# Tuning a minibinder against a YqcC-like protein

Our target is a YqcC-like domain-containing protein from Alteromonas.

Target sequence: MSAASGILPSRSIRQTLNHVMTMKLIEEFEYHLNTLETAMRQTKTWPNKSPSKAQLASTAPFAIDTLSFFEWLAYVFVPKCHYLIAMGQLPGKMAISPAAHMYAPDCPESILVQLLALDKLTERNKK

Starting binder: SPFELLAIYLSAYQFGNFADAEAMAAWLKQNRPVIEEVEKGIEDEEDLRRFKELKRKVKAGDEEAPKELIEVLERVVEKYERKQQ

This is the structural model for those sequences.
């Protein structure tokens, strides 16, 4: 076995089970990420225009000095998460749902639910 | 709580532009009140010593210090969170 890893010398059953669990966690994360994107489009919080390169270069937390919270989600957070997923990885522990309460007090509930789910998945991915 | 604010700020680090010492120094300056309050609350003497040293190195342009400073801050926040449980 090890279709995901190719044909290699035998691995311990525990290592194989951990790999399978990690892949399932990534699939759950991707599901919630895609659902977040859909929710942003349905609630019309997905930005109409891409931010400038200068705006994206901000060093402030969540680029709050140059981007709205929804611009940050659409053009910083979501693309980075897709990149990590493509590399077989998840973000480290994150607290995006609390950030939404801080920077976007009128954030639609459908978005908040997905952000909380995404945060919880990174807590389960210890390391 | 300044530790809770720091935890939120650190969650943005992995998605942000903290690639060099200049950017990290700007971040430290922009968030000075939170950073200073966290420093006062660091109980582990080694963590505190390293935090102060790494802040100084970042401000001096040391390009290896930003990553190390984030690691210390993550450890400081983690220890704080364990004490709240």
């Amino acid at each position: 076995m090890s279709a995901a890893s190719g044909i290699l010398p035998s691995r311990s059953i525990r290592q194989t089970l951990n790999h399978v669990m990690t892949m399932k966690l990534i699939e759950e994360f991707e599901y919630h990420l895609n659902t977040l994107e859909t929710a942003m489009r349905q609630t019309k919080t997905w930005p109409n225009k891409s931010p400038s390169k200068a705006q994206l270069a901000s060093t402030a937390p969540f680029a709050i000095d140059t981007l709205s919270f929804f611009e940050w989600l659409a053009y910083v957070f979501v693309p980075k998460c897709h990149y990590l997923i493509a590399m077989g990885q998840l973000p480290g522990k994150m607290a995006i749902s609390p950030a939404a309460h801080m920077y976007a007090p009128d954030c639609p509930e459908s978005i908040l639910v997905q952000l909380l789910a995404l945060d919880k998945l990174t807590e389960r991915n210890k390391k | 709580s300044p530790f809770e604010l720091l935890a939120i700020y650190l969650s943005a680090y992995q998605f942000g532009n903290f690639a060099d010492a200049e950017a990290m120094a700007a971040w430290l300056k922009q968030n000075r009140p939170v950073i200073e309050e966290v420093e006062k609350g660091i109980e582990d003497e080694e963590d505190l010593r390293r935090f102060k040293e790494l802040k100084r190195k970042v401000k001096a342009g040391d390009e290896e210090a930003p990553k190390e400073l984030i690691e210390v801050l993550e450890r400081v926040v983690e220890k704080y969170e364990r004490k709240q449980q």

Every structure and every shift in binding here comes from computation, with nothing measured.

## Round 1: E36D

We begin with E36D, which scores about level with the starting design. This position in the binder's second helix makes no steady target contact with either acidic side chain. The start remains our template, the best design so far, on which we make the next mutation.

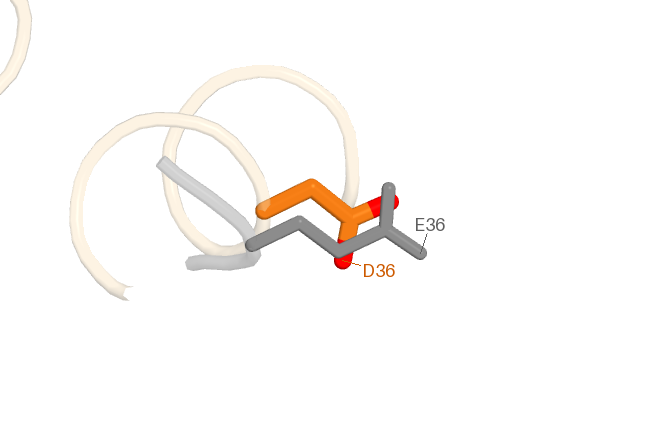
E36D, with no target residue near enough to draw; close-ups show old side chains in gray, new ones in orange and target residues in blue. Throughout, dashed lines are the polar contacts of just the one model drawn; some don't hold up in repeat predictions, and the text doesn't count them.

## Round 2: I8K

Next comes I8K, and it is predicted to bind far worse. In the template's first helix, I8 rests against the target's F62, P98, A99 and M102. Lysine leaves us without a reliable pose, but a charge is probably unwelcome on so nonpolar a patch.

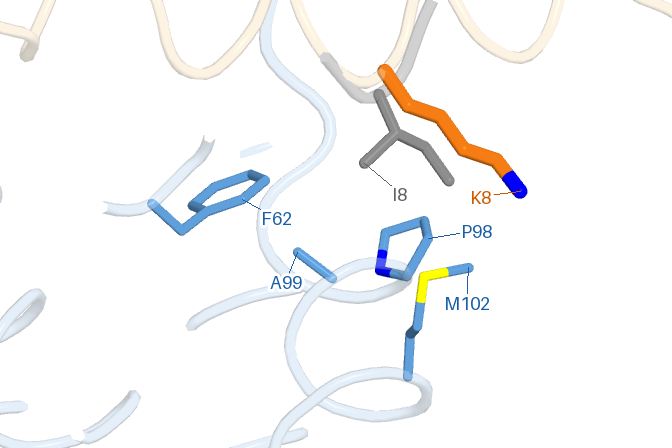
I8K beside target residues F62, P98, A99 and M102.

## Round 3: A19P

A19P far outperforms the template in silico, and we carry it forward. Alanine, in the loop after helix 1, has no steady contact, and proline only grazes the target's T59. That hardly explains the gain. Proline restricts the backbone, so perhaps it holds the loop in a useful shape.

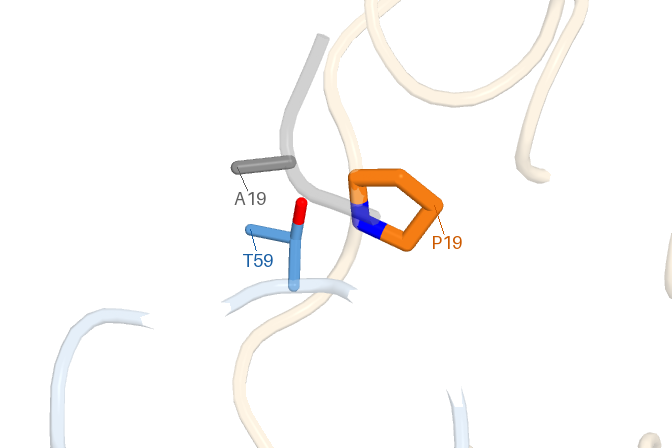
A19P near target T59, with the old binder laid onto the new pose.

## Round 4: S11N and F15Y

Now a pair in helix 1, S11N and F15Y, which scores far below the template. The binder's S11 touches target M94 and hydrogen-bonds to the backbone of A95, while its F15 nestles among target W72, F77, K80, P91 and M94. The variant cannot be placed with confidence. Either larger, polar replacement might crowd its site, but we cannot separate them.

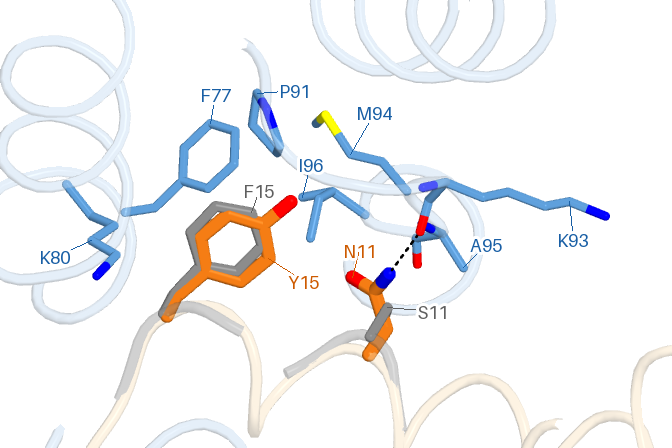
S11N and F15Y with target residues including F77, K80, M94 and A95.

## Round 5: I8S

I8S is predicted to destabilize the complex. Serine makes hydrogen bonds to the target backbone at A95 and A99, but gives up isoleucine's packing against F62, P98, A99 and M102. Apparently the new bonds do not repay the lost nonpolar contact, and we keep isoleucine.

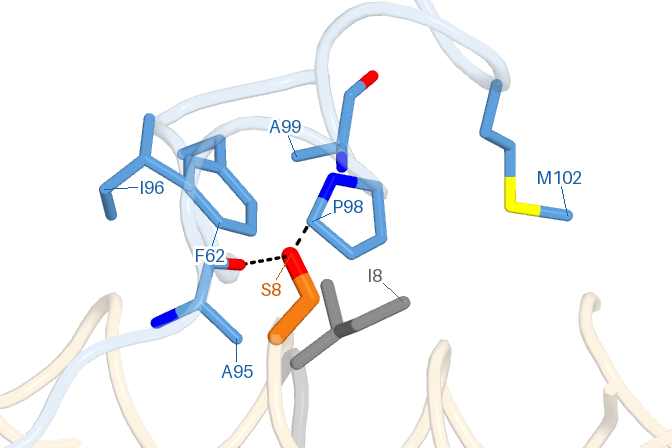
I8S with target residues including F62, A95, A99 and M102.

## Round 6: I8W and N17Y

Together, I8W and N17Y are far inferior by the score. In the template, I8 fills its nonpolar patch, and loop residue N17 hydrogen-bonds to the target backbone at L56, A57 and S58. Aromatic rings may be too bulky at one site or both, though we have no trustworthy pose to check.

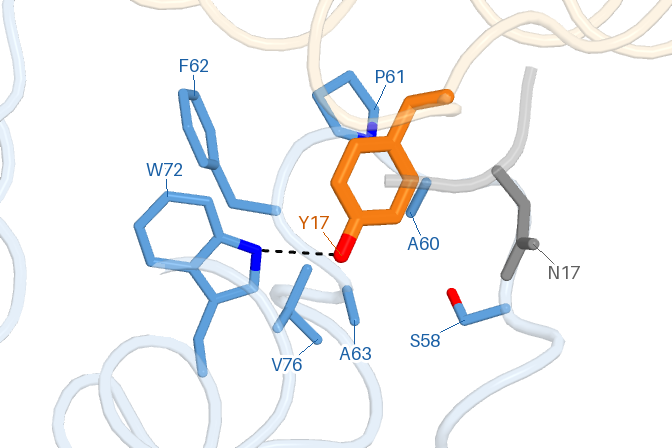
N17Y with target residues including S58, P61, F62 and W72.

## Round 7: Y13A and Q14I

With Y13A and Q14I, both in helix 1, predicted binding is much worse. Alanine loses tyrosine's contact with target P61, and the binder's W27 loses P61 too. Isoleucine lies against target G92 and M94, but cannot make glutamine's hydrogen bonds to the backbone of G92 and K93. Either loss could matter.

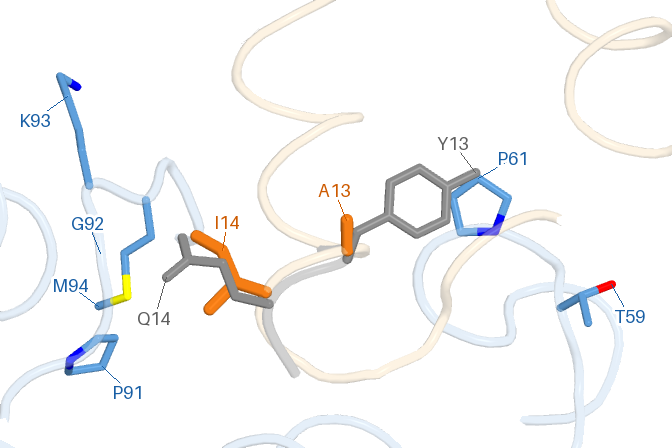
Y13A and Q14I with target residues including P61, G92, K93 and M94.

## Round 8: A12G and A23Q

A12G with A23Q scores above the template, so both join P19 in our new one. In helix 2, A23 scarcely reaches target T59, whereas glutamine packs against it and forms a hydrogen bond. In helix 1, glycine keeps only a trace of alanine's contact with target P61 and F62, and the binder's Y9 stops packing against P61. The new bond is an appealing explanation, but the credit belongs to the pair.

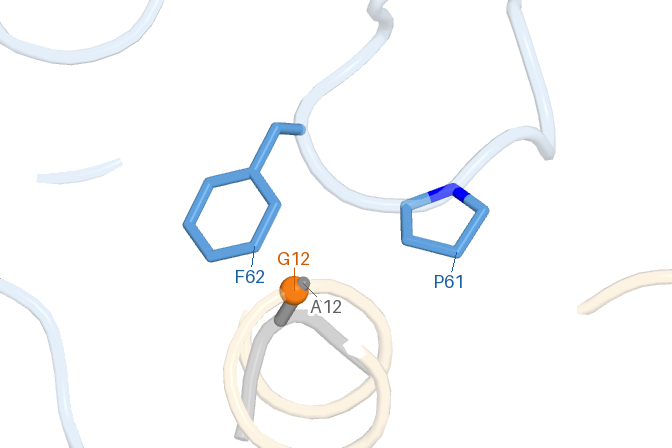
A12G beside target P61 and F62.

## Round 9: F15S and N17Q

F15S plus N17Q underperforms badly in silico. Serine removes the ring that sits among the target's W72, F77 and their neighbors, and glutamine lengthens the side chain that bonds to the target backbone from L56 to S58. No dependable pose emerges. An emptied pocket is a plausible cause, although this round does not isolate it.

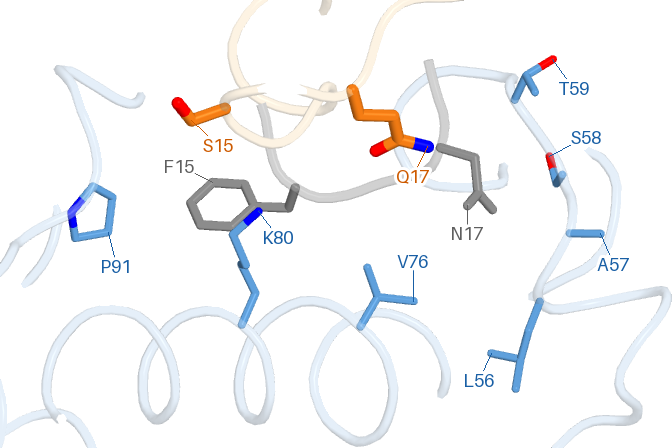
F15S and N17Q laid onto the earlier design's pose, near target residues including L56, S58, K80 and P91.

## Round 10: F18Q

F18Q is predicted to bind better, and it enters the template. Both residues at this loop position merely brush target T59. Elsewhere, though, the binder's F15 gains contact with target C81. Glutamine may suit a largely unpacked position and let F15 settle in, but that is an inference.

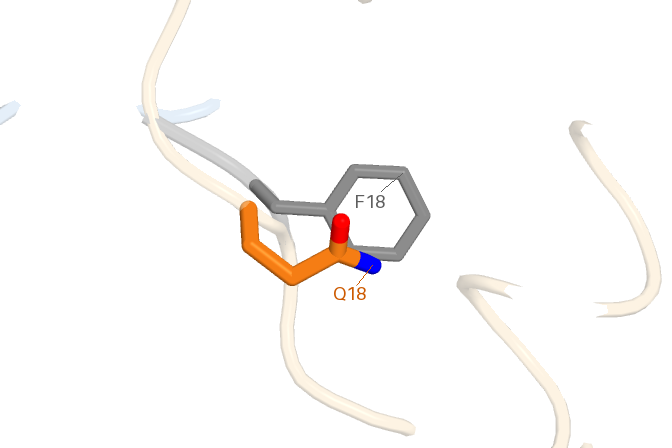
F18Q, with no target residue close enough to be drawn.

## Round 11: G12M

G12M is predicted to destabilize the complex severely. Notice that it adds contacts: glycine only skims target P61 and F62, while methionine reaches I64, W72, A99 and Y103. On the binder, S11 picks up target A95 and W27 picks up target F62, but I8 loses F62. The long side chain seems to disturb a close fit, so we stay with glycine.

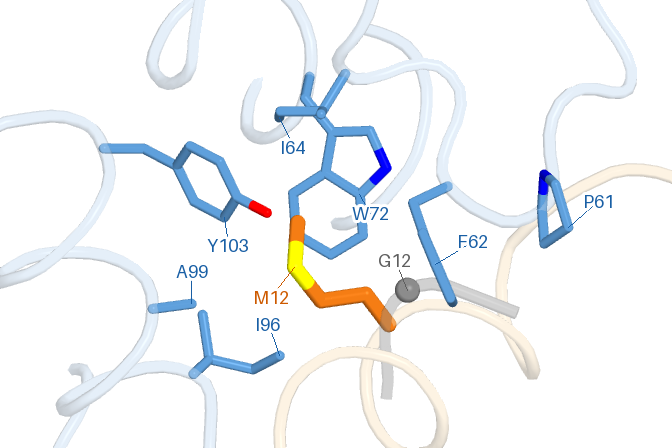
G12M among target residues including F62, I64, W72, A99 and Y103.

## Round 12: Y9L

By the score, Y9L is inferior to the template. In helix 1, tyrosine lightly touches target P61, M102 and Y103, and leucine does much the same with P61, F62 and Y103. These faint contacts explain little, though the binder's F15 also loses target C81, which may signal a shift in seating.

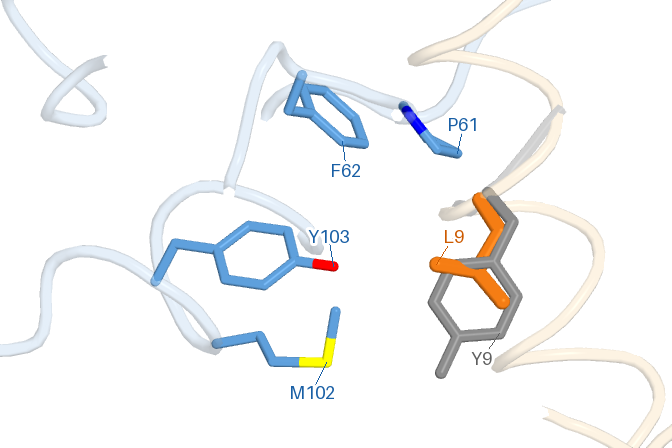
Y9L near target P61, F62, M102 and Y103.

## Round 13: I8M and E81L

Combining I8M with E81L gives a design that scores below the template. Methionine keeps isoleucine's partners and adds target Y103. In helix 4, leucine gives up E81's salt bridge to target K93. The lost charge pair may be the cost, or methionine's flexibility may be, and we adopt neither mutation.

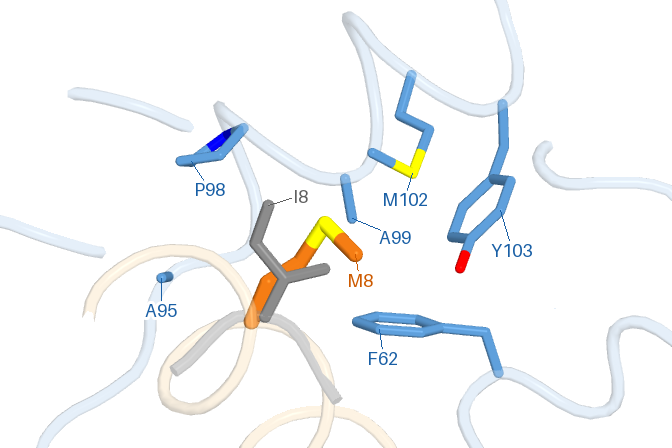
I8M with target residues including F62, P98, M102 and Y103.

## Round 14: L5E and G12S

L5E and G12S together are predicted to bind far worse. Position 5, in helix 1, hardly meets target M102 before or after. Serine presses against target P61 and F62 and bonds to the F62 backbone, while the binder's Y9 replaces its Y13 against P61. Position 12 may again be short of room, but the new charge could also contribute.

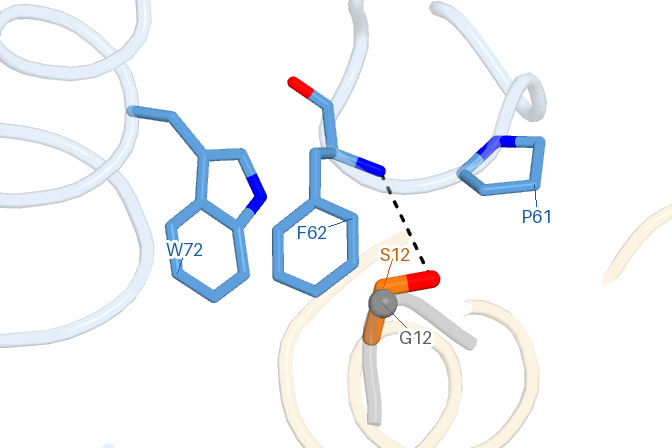
G12S beside target P61, F62 and W72.

## Round 15: I8T

I8T underperforms the template in silico. Threonine still meets target F62, A99 and M102 but loses P98, while the binder's N17 gains packing against target A57. Threonine is branched like isoleucine, yet smaller and more polar, which probably suits this patch less well.

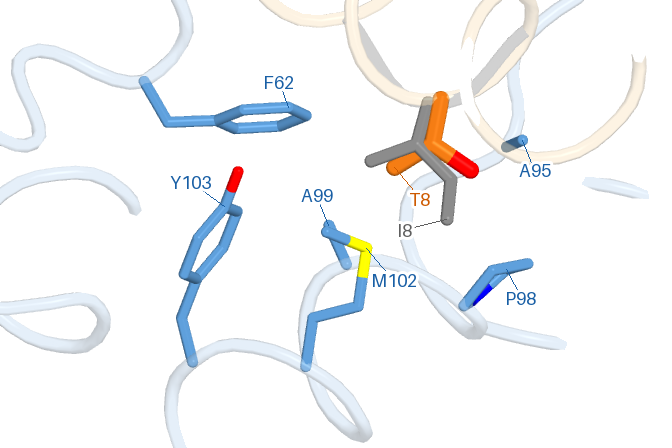
I8T with target residues including F62, P98, A99 and M102.

## Round 16: E81D

E81D leaves predicted binding essentially unchanged. The shorter aspartate keeps the salt bridge to target K93, suggesting that either acid can do this job. The template retains glutamate.

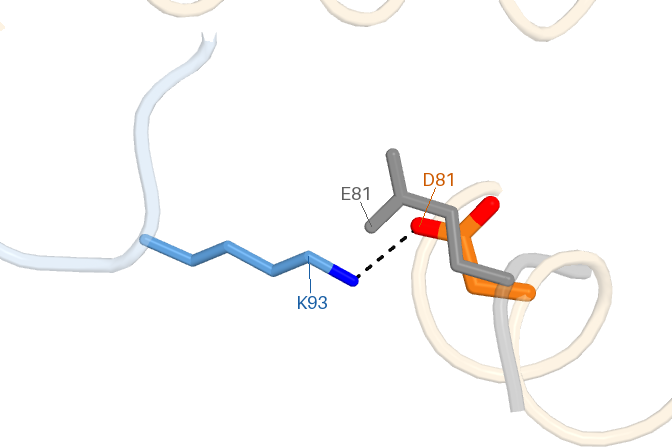
E81D beside target K93.

## Round 17: I8T and N17M

I8T paired with N17M scores far below the template. Threonine again loses target P98. Methionine touches target A57, giving up asparagine's contact with T59 and its backbone hydrogen bonds. New packing by binder S11 and Q14, against target A95 and P91 respectively, does not compensate. Since I8T alone costs less, N17M appears to add to the damage, perhaps because a long, flexible side chain fits this loop poorly.

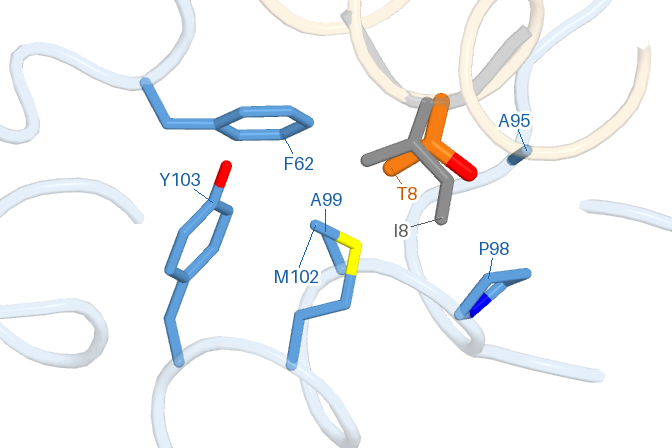
I8T near target residues including F62, A95, P98 and M102.

## Round 18: N17P

N17P performs on a par with the template in silico. Proline gives up the hydrogen bonds to target L56, A57 and S58 and instead lies against A57 and S58, while binder F15 loses target C81. So those bonds are not indispensable in the model, and a compact, rigid residue may make up for them. We keep asparagine.

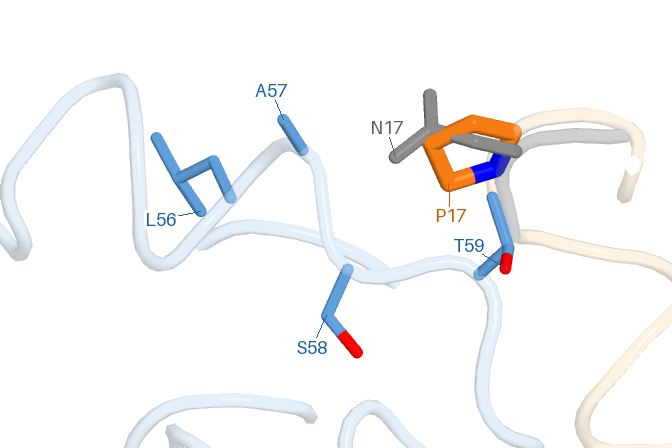
N17P with target L56, A57, S58 and T59.

## Round 19: F15Q

F15Q is predicted to destabilize the complex greatly. Phenylalanine contacts target W72, F77, K80, C81, P91 and M94, whereas glutamine packs only against W72 and hydrogen-bonds to K80. The binder's Q14 also trades its bonds to target G92 and K93 for a backbone bond to K80, and its S11 gains packing against target A95. Polar contacts seem a poor substitute for a ring in this mostly nonpolar pocket.

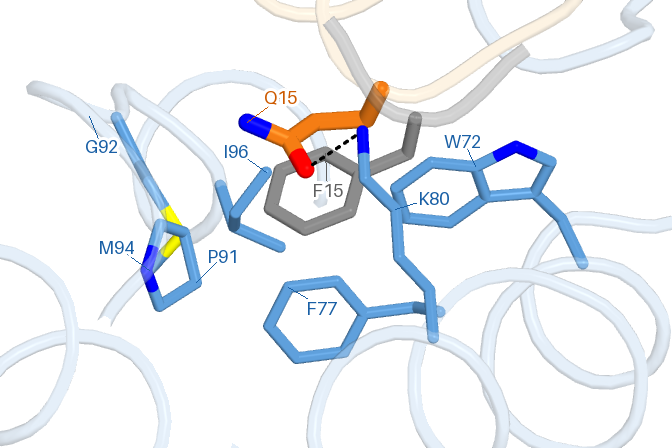
F15Q among target residues including W72, F77, K80, P91 and M94.

## What this target wants from a binder

Our best design is the template from round 10. It carries A12G, F18Q, A19P and A23Q, has a confidently modelled interface, and is predicted to bind far better than the start.

Final binder: SPFELLAIYLSGYQFGNQPDAEQMAAWLKQNRPVIEEVEKGIEDEEDLRRFKELKRKVKAGDEEAPKELIEVLERVVEKYERKQQ

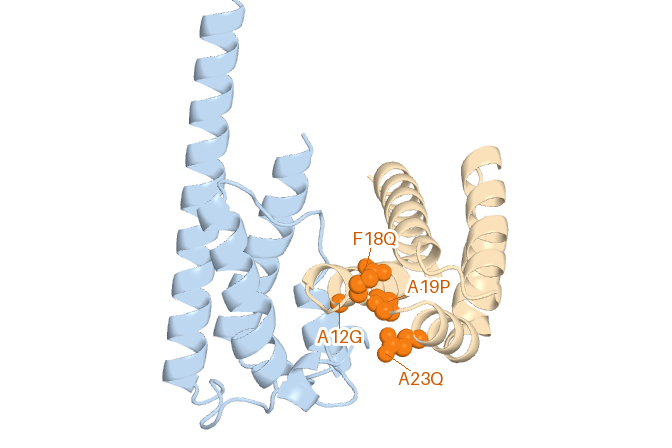
The whole final complex, with the target pale blue, the binder pale orange and side chains that differ from the start as orange spheres.

The predictions favor two nonpolar anchors on the binder's first helix: phenylalanine at 15, in the pocket around target W72, F77 and M94, and isoleucine at 8, against target F62, P98, A99 and M102. Between them, they favor a tiny residue at 12, with binder Y13 and W27 resting on target P61 and tyrosine preferred to leucine at 9.

Polar contacts surround that core in the best model. Binder S11 and Q14 bond to the target backbone, Q23 bonds to target T59, and either acid at 81 pairs with target K93. In the binder's loop, the predictions favor asparagine or proline at 17, glutamine at 18 and proline at 19.

They argue against polar or charged anchors, bulk at 12 and probably long side chains at 17, even when the replacement makes new contacts of its own.